Designing an antibody Fv against the KH-like domain of GTPase Der

The target is the KH-like domain of GTPase Der from Paraburkholderia phytofirmans.

Target sequence: AKLPTPKLTRALIDAVEFQQPRRRGPVRPKLRYAHQGGQNPPIIVIHGNALDAITETYKRYLENRFRETFKLTGTPLRIEFRSST

Starting Fv, numbered sequentially along each chain: VH: QVQLVQSGAEVKKPGASVKVSCKASGYTFTSYFMHWVRQAPGQGLEWVGWIYPSLDITFYAQKFRGRVTMTRDTSISTAYMELSRLRSDDTAVYYCARTHSGSPKEGDSFDPWGRGTLVTVSS VL: QAVLTQPPSVSGAPGQRVTISCTGSSSVDLENNAVHWYQQLPGTAPKLLIYEDNERPSGVPDRFSGSKSGTSASLAITGLQAEDEADYYCQSFDDSLHTAVFGGGTQLTVL

Co-folded model of the target and the binder:
Amino acid sequence: AKLPTPKLTRALIDAVEFQQPRRRGPVRPKLRYAHQGGQNPPIIVIHGNALDAITETYKRYLENRFRETFKLTGTPLRIEFRSST
Amino acid sequence: QVQLVQSGAEVKKPGASVKVSCKASGYTFTSYFMHWVRQAPGQGLEWVGWIYPSLDITFYAQKFRGRVTMTRDTSISTAYMELSRLRSDDTAVYYCARTHSGSPKEGDSFDPWGRGTLVTVSS
Amino acid sequence: QAVLTQPPSVSGAPGQRVTISCTGSSSVDLENNAVHWYQQLPGTAPKLLIYEDNERPSGVPDRFSGSKSGTSASLAITGLQAEDEADYYCQSFDDSLHTAVFGGGTQLTVL
């Protein structure tokens, strides 16, 4: 399935607003936008800052939010993070 | 009613900066993306970028990256766009526009729009 | 560079039907990105006319309609009236730049 970037980004922002990622020391990960990076399975690429601090627990939270929003229950879904700087 | 009230016209010299404001009312300012779009005289619409006020997250068109800064003041429901190192081809009407829906399930259409702020860059 | 292509102008007589096309380049996948339409009357800000391909906001008459097929979208205006004389823009999303994009605009003249 094709996942439009505007809807992915809005879903990402909604998920972050509902439950923000935990800070790692003085640094909070900042998730800025998302787009699709592949199909079969769907790959969601998330761009932002300090994303190496994202925990596996938070990554699973995001996966569940995307599955619910886009009705992908039962579909393997992959999230890839891309940090700037 | 939902309204976006923009600051008044500006005249600037090349190399200067301009900061345009957009005061929102009639809705929850922090729950909607705010976009900026410009229109040079006699030309079409050109997208500049967006800000999500609740989280202070921005995204800019590549053409403006490095020259544009979008900010907000949530206490007064106001978004700002600052454009630096102005050139004559930055002369345009600059619009703020809210996304039509706050829902993550809808695309990014724009409703309402501010009335625009004319920025004239001339020597 | 022009990622959404619209005819530069169209015209019609009062009461007639006109259509305005919007065709995406390879970087703008209209099959998977919604198309929105705006009307801009002279000297005014754009106004949302159609969103999500074919939805009308409250207050927009039903003589305005949108459709989309493949890589092309269309705005139809029936019962053309003098006040419809305006510029019309389609808008969608550029998948390669990850940005909103507008078509070049279409000037509608009512004869």

All structures and all effects of sequence changes described here are computed predictions, not measurements.

Problem. The starting Fv is our first working design. Would it be predicted to bind better or worse after heavy-chain P104L + light-chain H98L?

Solution. Far worse, apparently. Heavy-chain P104 rests against target R10 and A11, and light-chain H98 against target Y33 and H35. With both replaced by leucine, the Fv cannot be placed reliably on the target. Two separate patches change at once, so neither change can take the blame alone.

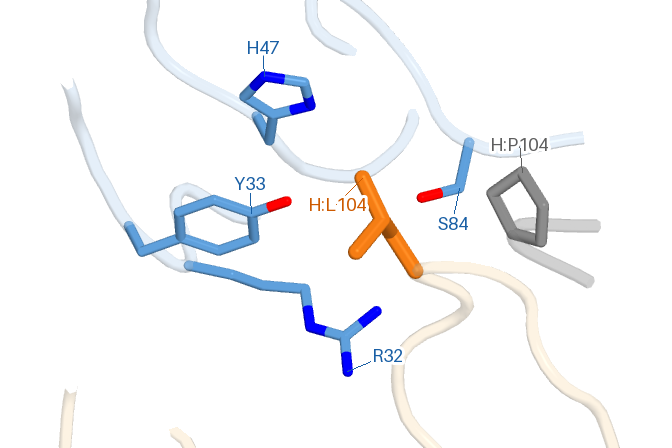
Heavy-chain P104L with the two binders superimposed, showing the old side chain in gray, the new one in orange, and target R32, Y33, H47 and S84 in blue. In every panel, a dashed line is a polar contact in that particular model; a bond that most other predictions lack is treated as absent in the text.

Problem. Is heavy-chain F33Y + G107Q expected to increase affinity for the target?

Solution. No; a large decrease is expected. Heavy-chain F33 lies against target R10 and I13, while the backbone of heavy-chain G107 hydrogen-bonds to the same arginine. The variant has no dependable binding geometry. The added hydroxyl may crowd the target helix, or CDR-H3 may need glycine's flexibility.

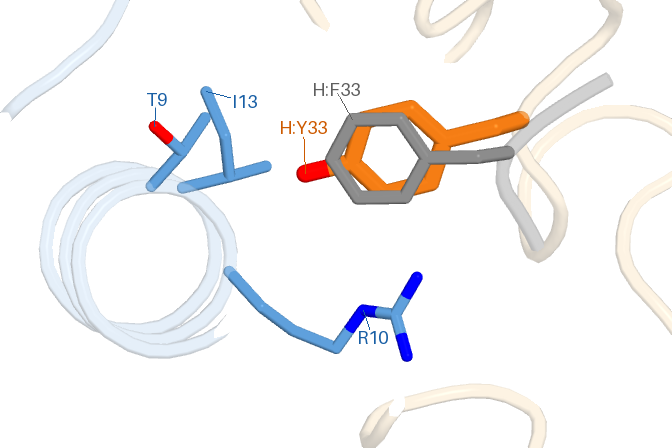
Heavy-chain F33Y beside target T9, R10 and I13.

Problem. If we introduce heavy-chain W50I, should we expect the binder to improve?

Solution. No, expect a steep decline. Heavy-chain W50, in CDR-H2, presses against target T9, and with isoleucine the model finds no convincing way to dock the Fv. The broad indole ring probably fills space that a smaller side chain cannot.

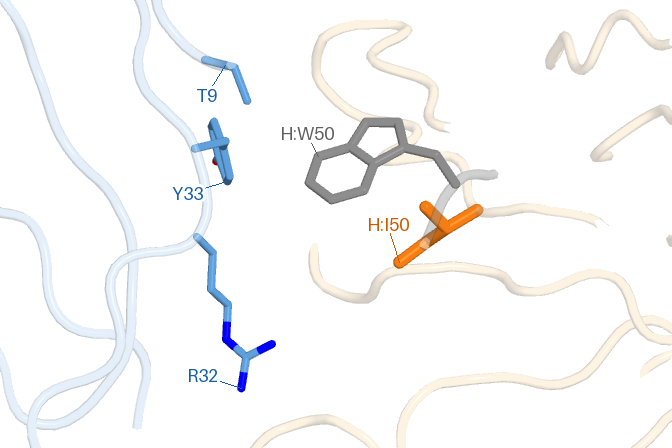
Heavy-chain W50I with target T9, R32 and Y33.

Problem. Would predicted binding be better or worse after heavy-chain K105E?

Solution. Much worse. Heavy-chain K105, in CDR-H3, only grazes target K7 and T69, yet reversing its charge leaves the Fv's placement uncertain. Such faint contacts do not explain so large an effect.

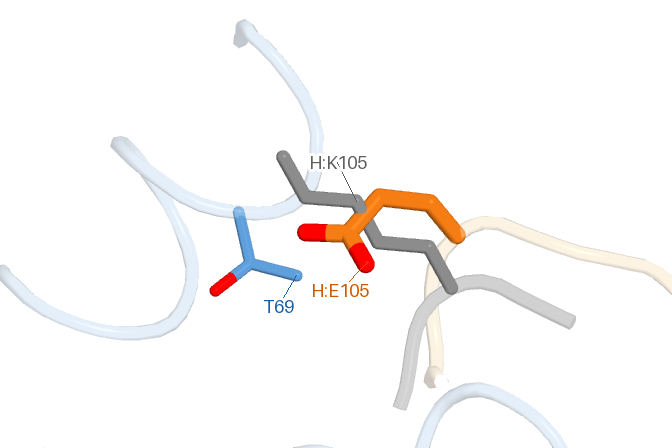
Heavy-chain K105E with target T69.

Problem. Is heavy-chain S101E expected to increase affinity?

Solution. No; a sharp decrease is expected. Heavy-chain S101 hydrogen-bonds to target R10, and the variant yields no trustworthy complex. Glutamate near arginine looks attractive, but the existing bond uses the backbone, and a longer, charged side chain may disturb the loop that presents it.

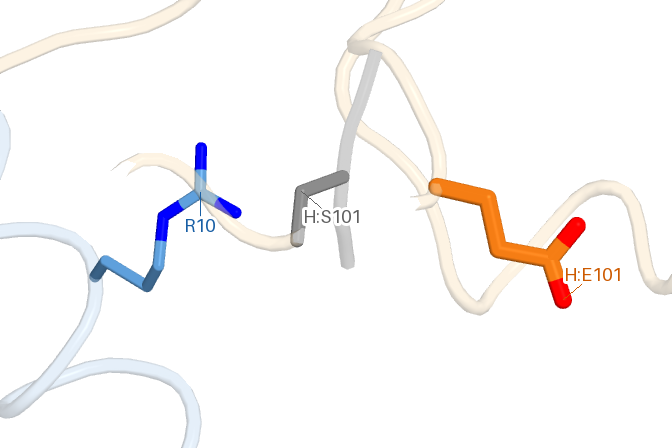
Heavy-chain S101E with target R10.

Problem. If we introduce light-chain N32L, should we expect an improvement?

Solution. Yes, improvement is expected. Light-chain N32, in CDR-L1, touches target K2. Leucine keeps that contact and also reaches target P4. A nonpolar side chain plausibly suits both the proline ring and the hydrocarbon stem of the lysine. This variant becomes the working design.

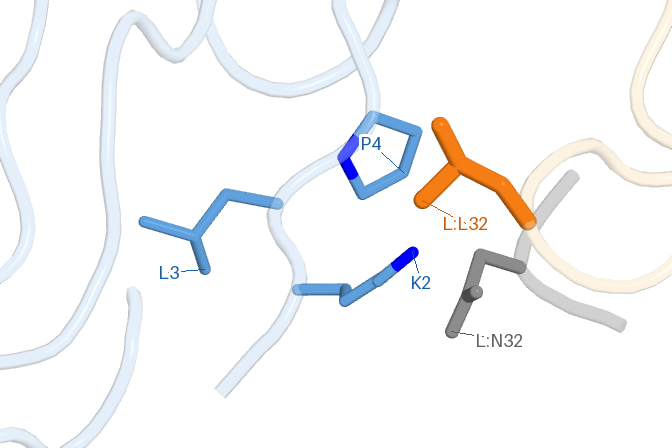
Light-chain N32L beside target K2, L3 and P4.

Problem. Would the working design be predicted to bind better or worse after heavy-chain L55W + D108E?

Solution. Worse, apparently. Heavy-chain W55 keeps leucine's contacts with target V16 and E17 and adds I13. Heavy-chain E108 keeps the salt bridge to target R10 and adds contact with P6. The hydrogen bonds around that arginine shift, however: heavy-chain S103 and E106 let go, while T99 and G102 take hold. The larger residues may force a less favorable fit despite their new contacts, and neither is kept.

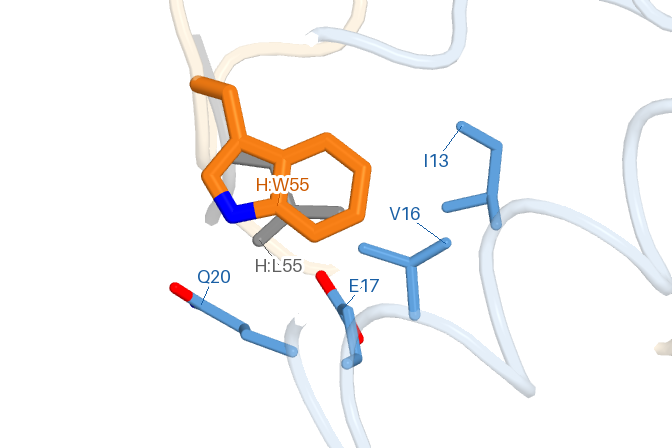
Heavy-chain L55W with target I13, V16, E17 and Q20.

Problem. Is heavy-chain Y52H + D108W expected to increase affinity?

Solution. Yes, an increase is expected. Heavy-chain Y52 touches target I13 and hydrogen-bonds to E17, whereas histidine lies against target R10 and I13 and hydrogen-bonds to R10. Heavy-chain W108 gives up aspartate's salt bridge to that arginine and covers target P6 and T9.

Target R10 also loses its bonds to the backbone of heavy-chain S101, S103 and E106 and gains one to heavy-chain S31. New partners for the arginine and aromatic packing on the helix seem to outweigh the losses, though the credit belongs to the pair. Both changes join the working design.

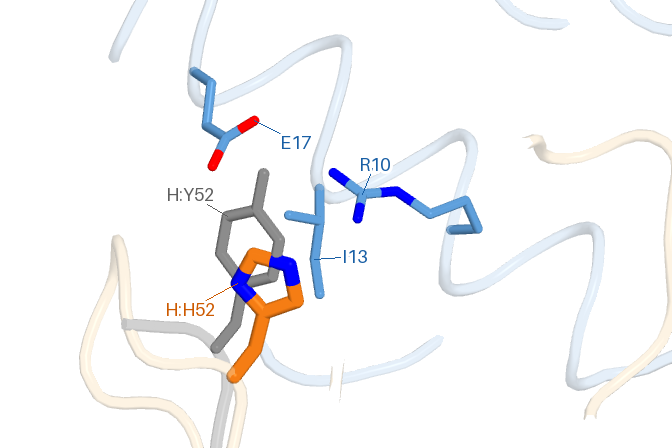
Heavy-chain Y52H with target R10, I13 and E17.

Problem. If we introduce heavy-chain K105D, should we expect the binder to improve?

Solution. No, expect a large decline. In the working design, the backbone of heavy-chain K105 hydrogen-bonds to target K7. With aspartate the Fv docks differently, and the new residue forms a salt bridge with target R32 and meets G48, N49 and S84. Both acids fare badly at this position, suggesting that negative charge here disfavors the original binding arrangement.

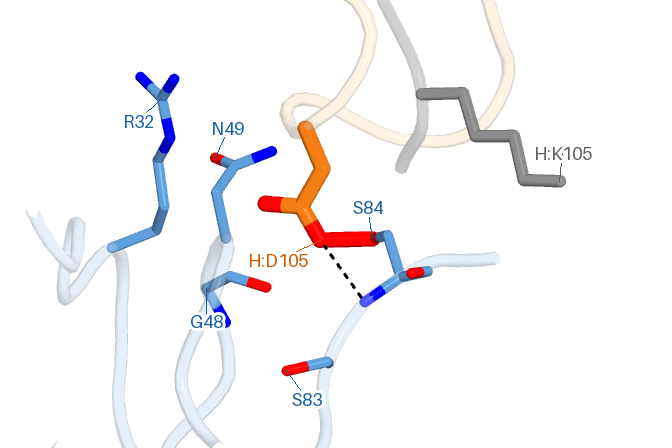
Heavy-chain K105D with the two binders superimposed, showing target R32, G48, N49 and S84.

Problem. Would predicted binding be better or worse after heavy-chain I57T + P104S?

Solution. Far worse. Heavy-chain I57 spans target I13 and R32, but threonine reaches only R32. Heavy-chain P104 sits against target R10, A11 and T69, while serine makes no lasting contact. Heavy-chain F33 also loses target R10, and heavy-chain W50 loses target T9. Both changes trade nonpolar surface for a hydroxyl, so lost packing is a likely cause, although their shares cannot be separated.

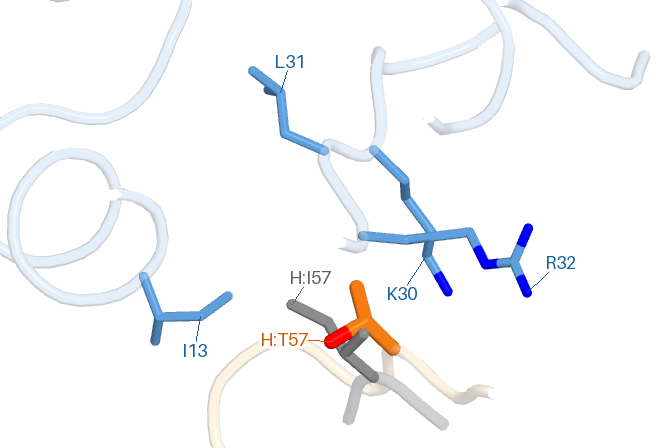
Heavy-chain I57T with target I13, K30, L31 and R32.

Problem. Is heavy-chain I57Y expected to increase affinity?

Solution. No; essentially no change is expected. Tyrosine retains target I13 and R32, adds K30 and L31, and hydrogen-bonds to the L31 backbone. Meanwhile, the backbone bonds from heavy-chain D56 to target K30 and from heavy-chain K105 to target K7 disappear. Gains and losses appear to cancel, and the working design keeps isoleucine.

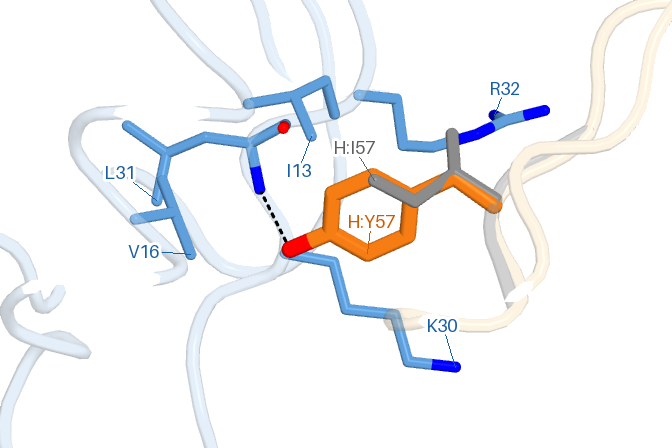
Heavy-chain I57Y with target I13, V16, K30, L31 and R32.

Problem. If we introduce heavy-chain P104V, should we expect an improvement?

Solution. Yes, a slight one is expected. Valine preserves proline's contacts with target R10, A11 and T69 and extends to K7 and F70. Its compact, branched shape seems to fit a little more snugly between these helical residues. The earlier leucine and serine each came with a second change, so they offer no clean comparison. Valine enters the working design.

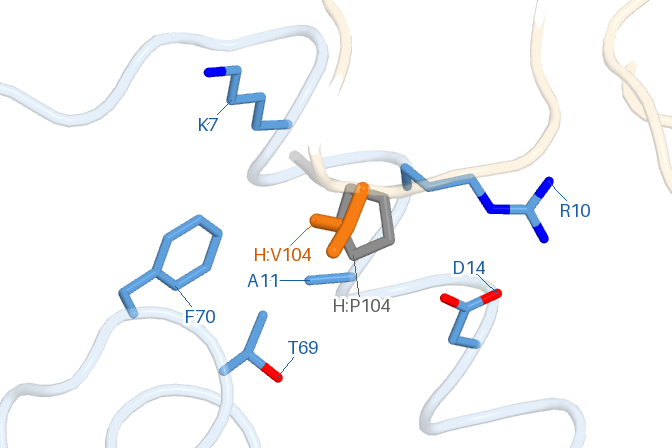
Heavy-chain P104V among target K7, R10, A11, D14, T69 and F70.

Problem. Would the Fv be predicted to bind better or worse after heavy-chain S54Q?

Solution. Neither, it should be similar. Heavy-chain S54 hydrogen-bonds to target E17, whereas glutamine simply leans against it. The bond from heavy-chain H52 to target R10 also goes, while light-chain L32 gains contact with target L3. The serine's hydrogen bond looks dispensable, but glutamine brings no advantage and is not kept.

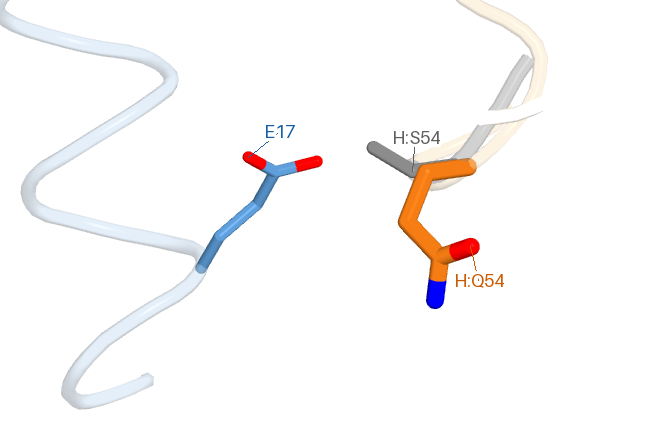
Heavy-chain S54Q beside target E17.

Problem. Is heavy-chain W50T expected to increase affinity?

Solution. No; a large decrease is expected. Threonine loses tryptophan's contact with target T9 and finds no stable substitute. New contacts elsewhere in CDR-H2, including a salt bridge from heavy-chain D56 to target K30, evidently do not compensate. Both nonpolar isoleucine and polar threonine fall far short, which points to a need for the ring's size and shape.

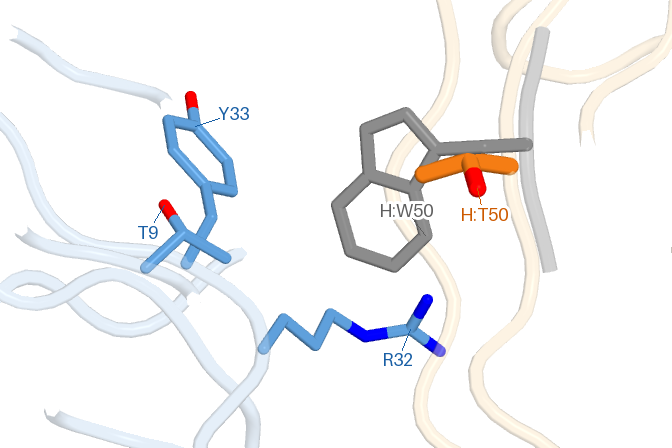
Heavy-chain W50T with target T9, R32 and Y33.

Problem. If we introduce light-chain F93D, should we expect the binder to improve?

Solution. No, expect a severe decline. Light-chain F93, in CDR-L3, covers target T5 and P6 at the start of the helix, while aspartate touches only P6. Farther off, heavy-chain S31 and H52 lose their bonds to target R10, which turns back to heavy-chain S101 and S103. The change probably both removes useful packing and puts a charge against a nonpolar ring.

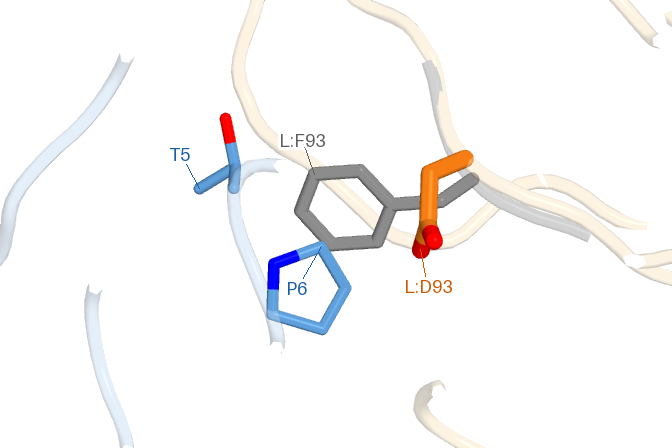
Light-chain F93D beside target T5 and P6.

Problem. Would predicted binding be better or worse after heavy-chain F59A + light-chain D95S?

Solution. Much worse, apparently. Heavy-chain F59 rests on target Y33, and light-chain D95 only brushes target L3, P4 and T5. Neither replacement holds a contact. The salt bridge to target K2 also passes from light-chain D29 to E31. Losing the aromatic pairing is a plausible cause, but this variant does not isolate it.

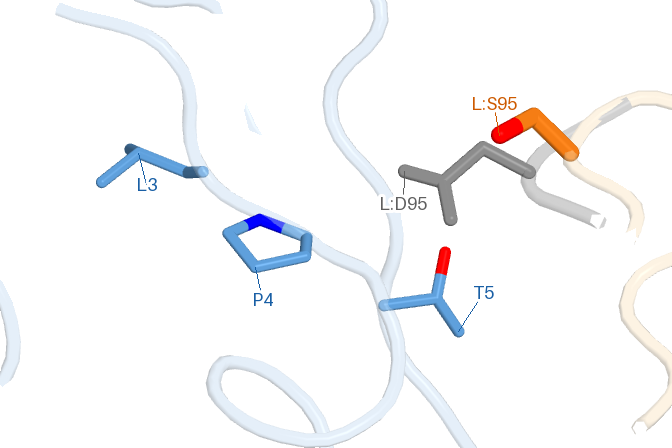
Light-chain D95S with target L3, P4 and T5.

The best design overall carries heavy-chain Y52H + P104V + D108W and light-chain N32L. It is predicted to bind far better than the starting Fv, and its interface is modelled with confidence.

Final sequence: VH: QVQLVQSGAEVKKPGASVKVSCKASGYTFTSYFMHWVRQAPGQGLEWVGWIHPSLDITFYAQKFRGRVTMTRDTSISTAYMELSRLRSDDTAVYYCARTHSGSVKEGWSFDPWGRGTLVTVSS VL: QAVLTQPPSVSGAPGQRVTISCTGSSSVDLELNAVHWYQQLPGTAPKLLIYEDNERPSGVPDRFSGSKSGTSASLAITGLQAEDEADYYCQSFDDSLHTAVFGGGTQLTVL

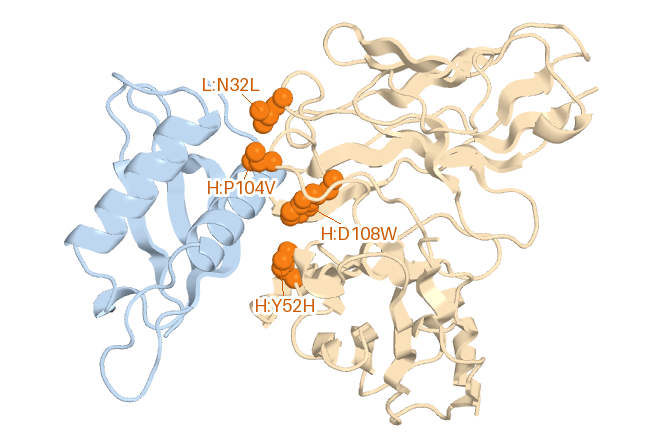
The final complex, with the target in pale blue, the Fv in pale orange, and side chains that differ from the start as orange spheres.

The predictions favor a binder that covers the target helix from T5 to E17 with aromatic and nonpolar side chains. Heavy-chain W50 on target T9 and light-chain F93 on target T5 and P6 have the clearest support. Heavy-chain H52 and W108 are favored as a pair, with histidine hydrogen-bonding to target R10 and tryptophan covering target P6 and T9. Heavy-chain F33 and L55 line the same helix, and target R10 does not appear to need a salt bridge.

Around this core, the predictions favor medium-sized hydrophobic residues: leucine at light-chain 32 against target K2 and P4 and, by a small margin, valine at heavy-chain 104 against target A11 and F70. On the target's strands, Y33 meets the rings of heavy-chain F59 and light-chain H98, which seem worth keeping, although each is replaced only alongside another change. Heavy-chain 57 accepts isoleucine or tyrosine, and heavy-chain 54 serine or glutamine.

The predictions argue against shrinking heavy-chain W50 and against placing acids at heavy-chain 101 or 105 or light-chain 93, however inviting the target's lysines and arginines look.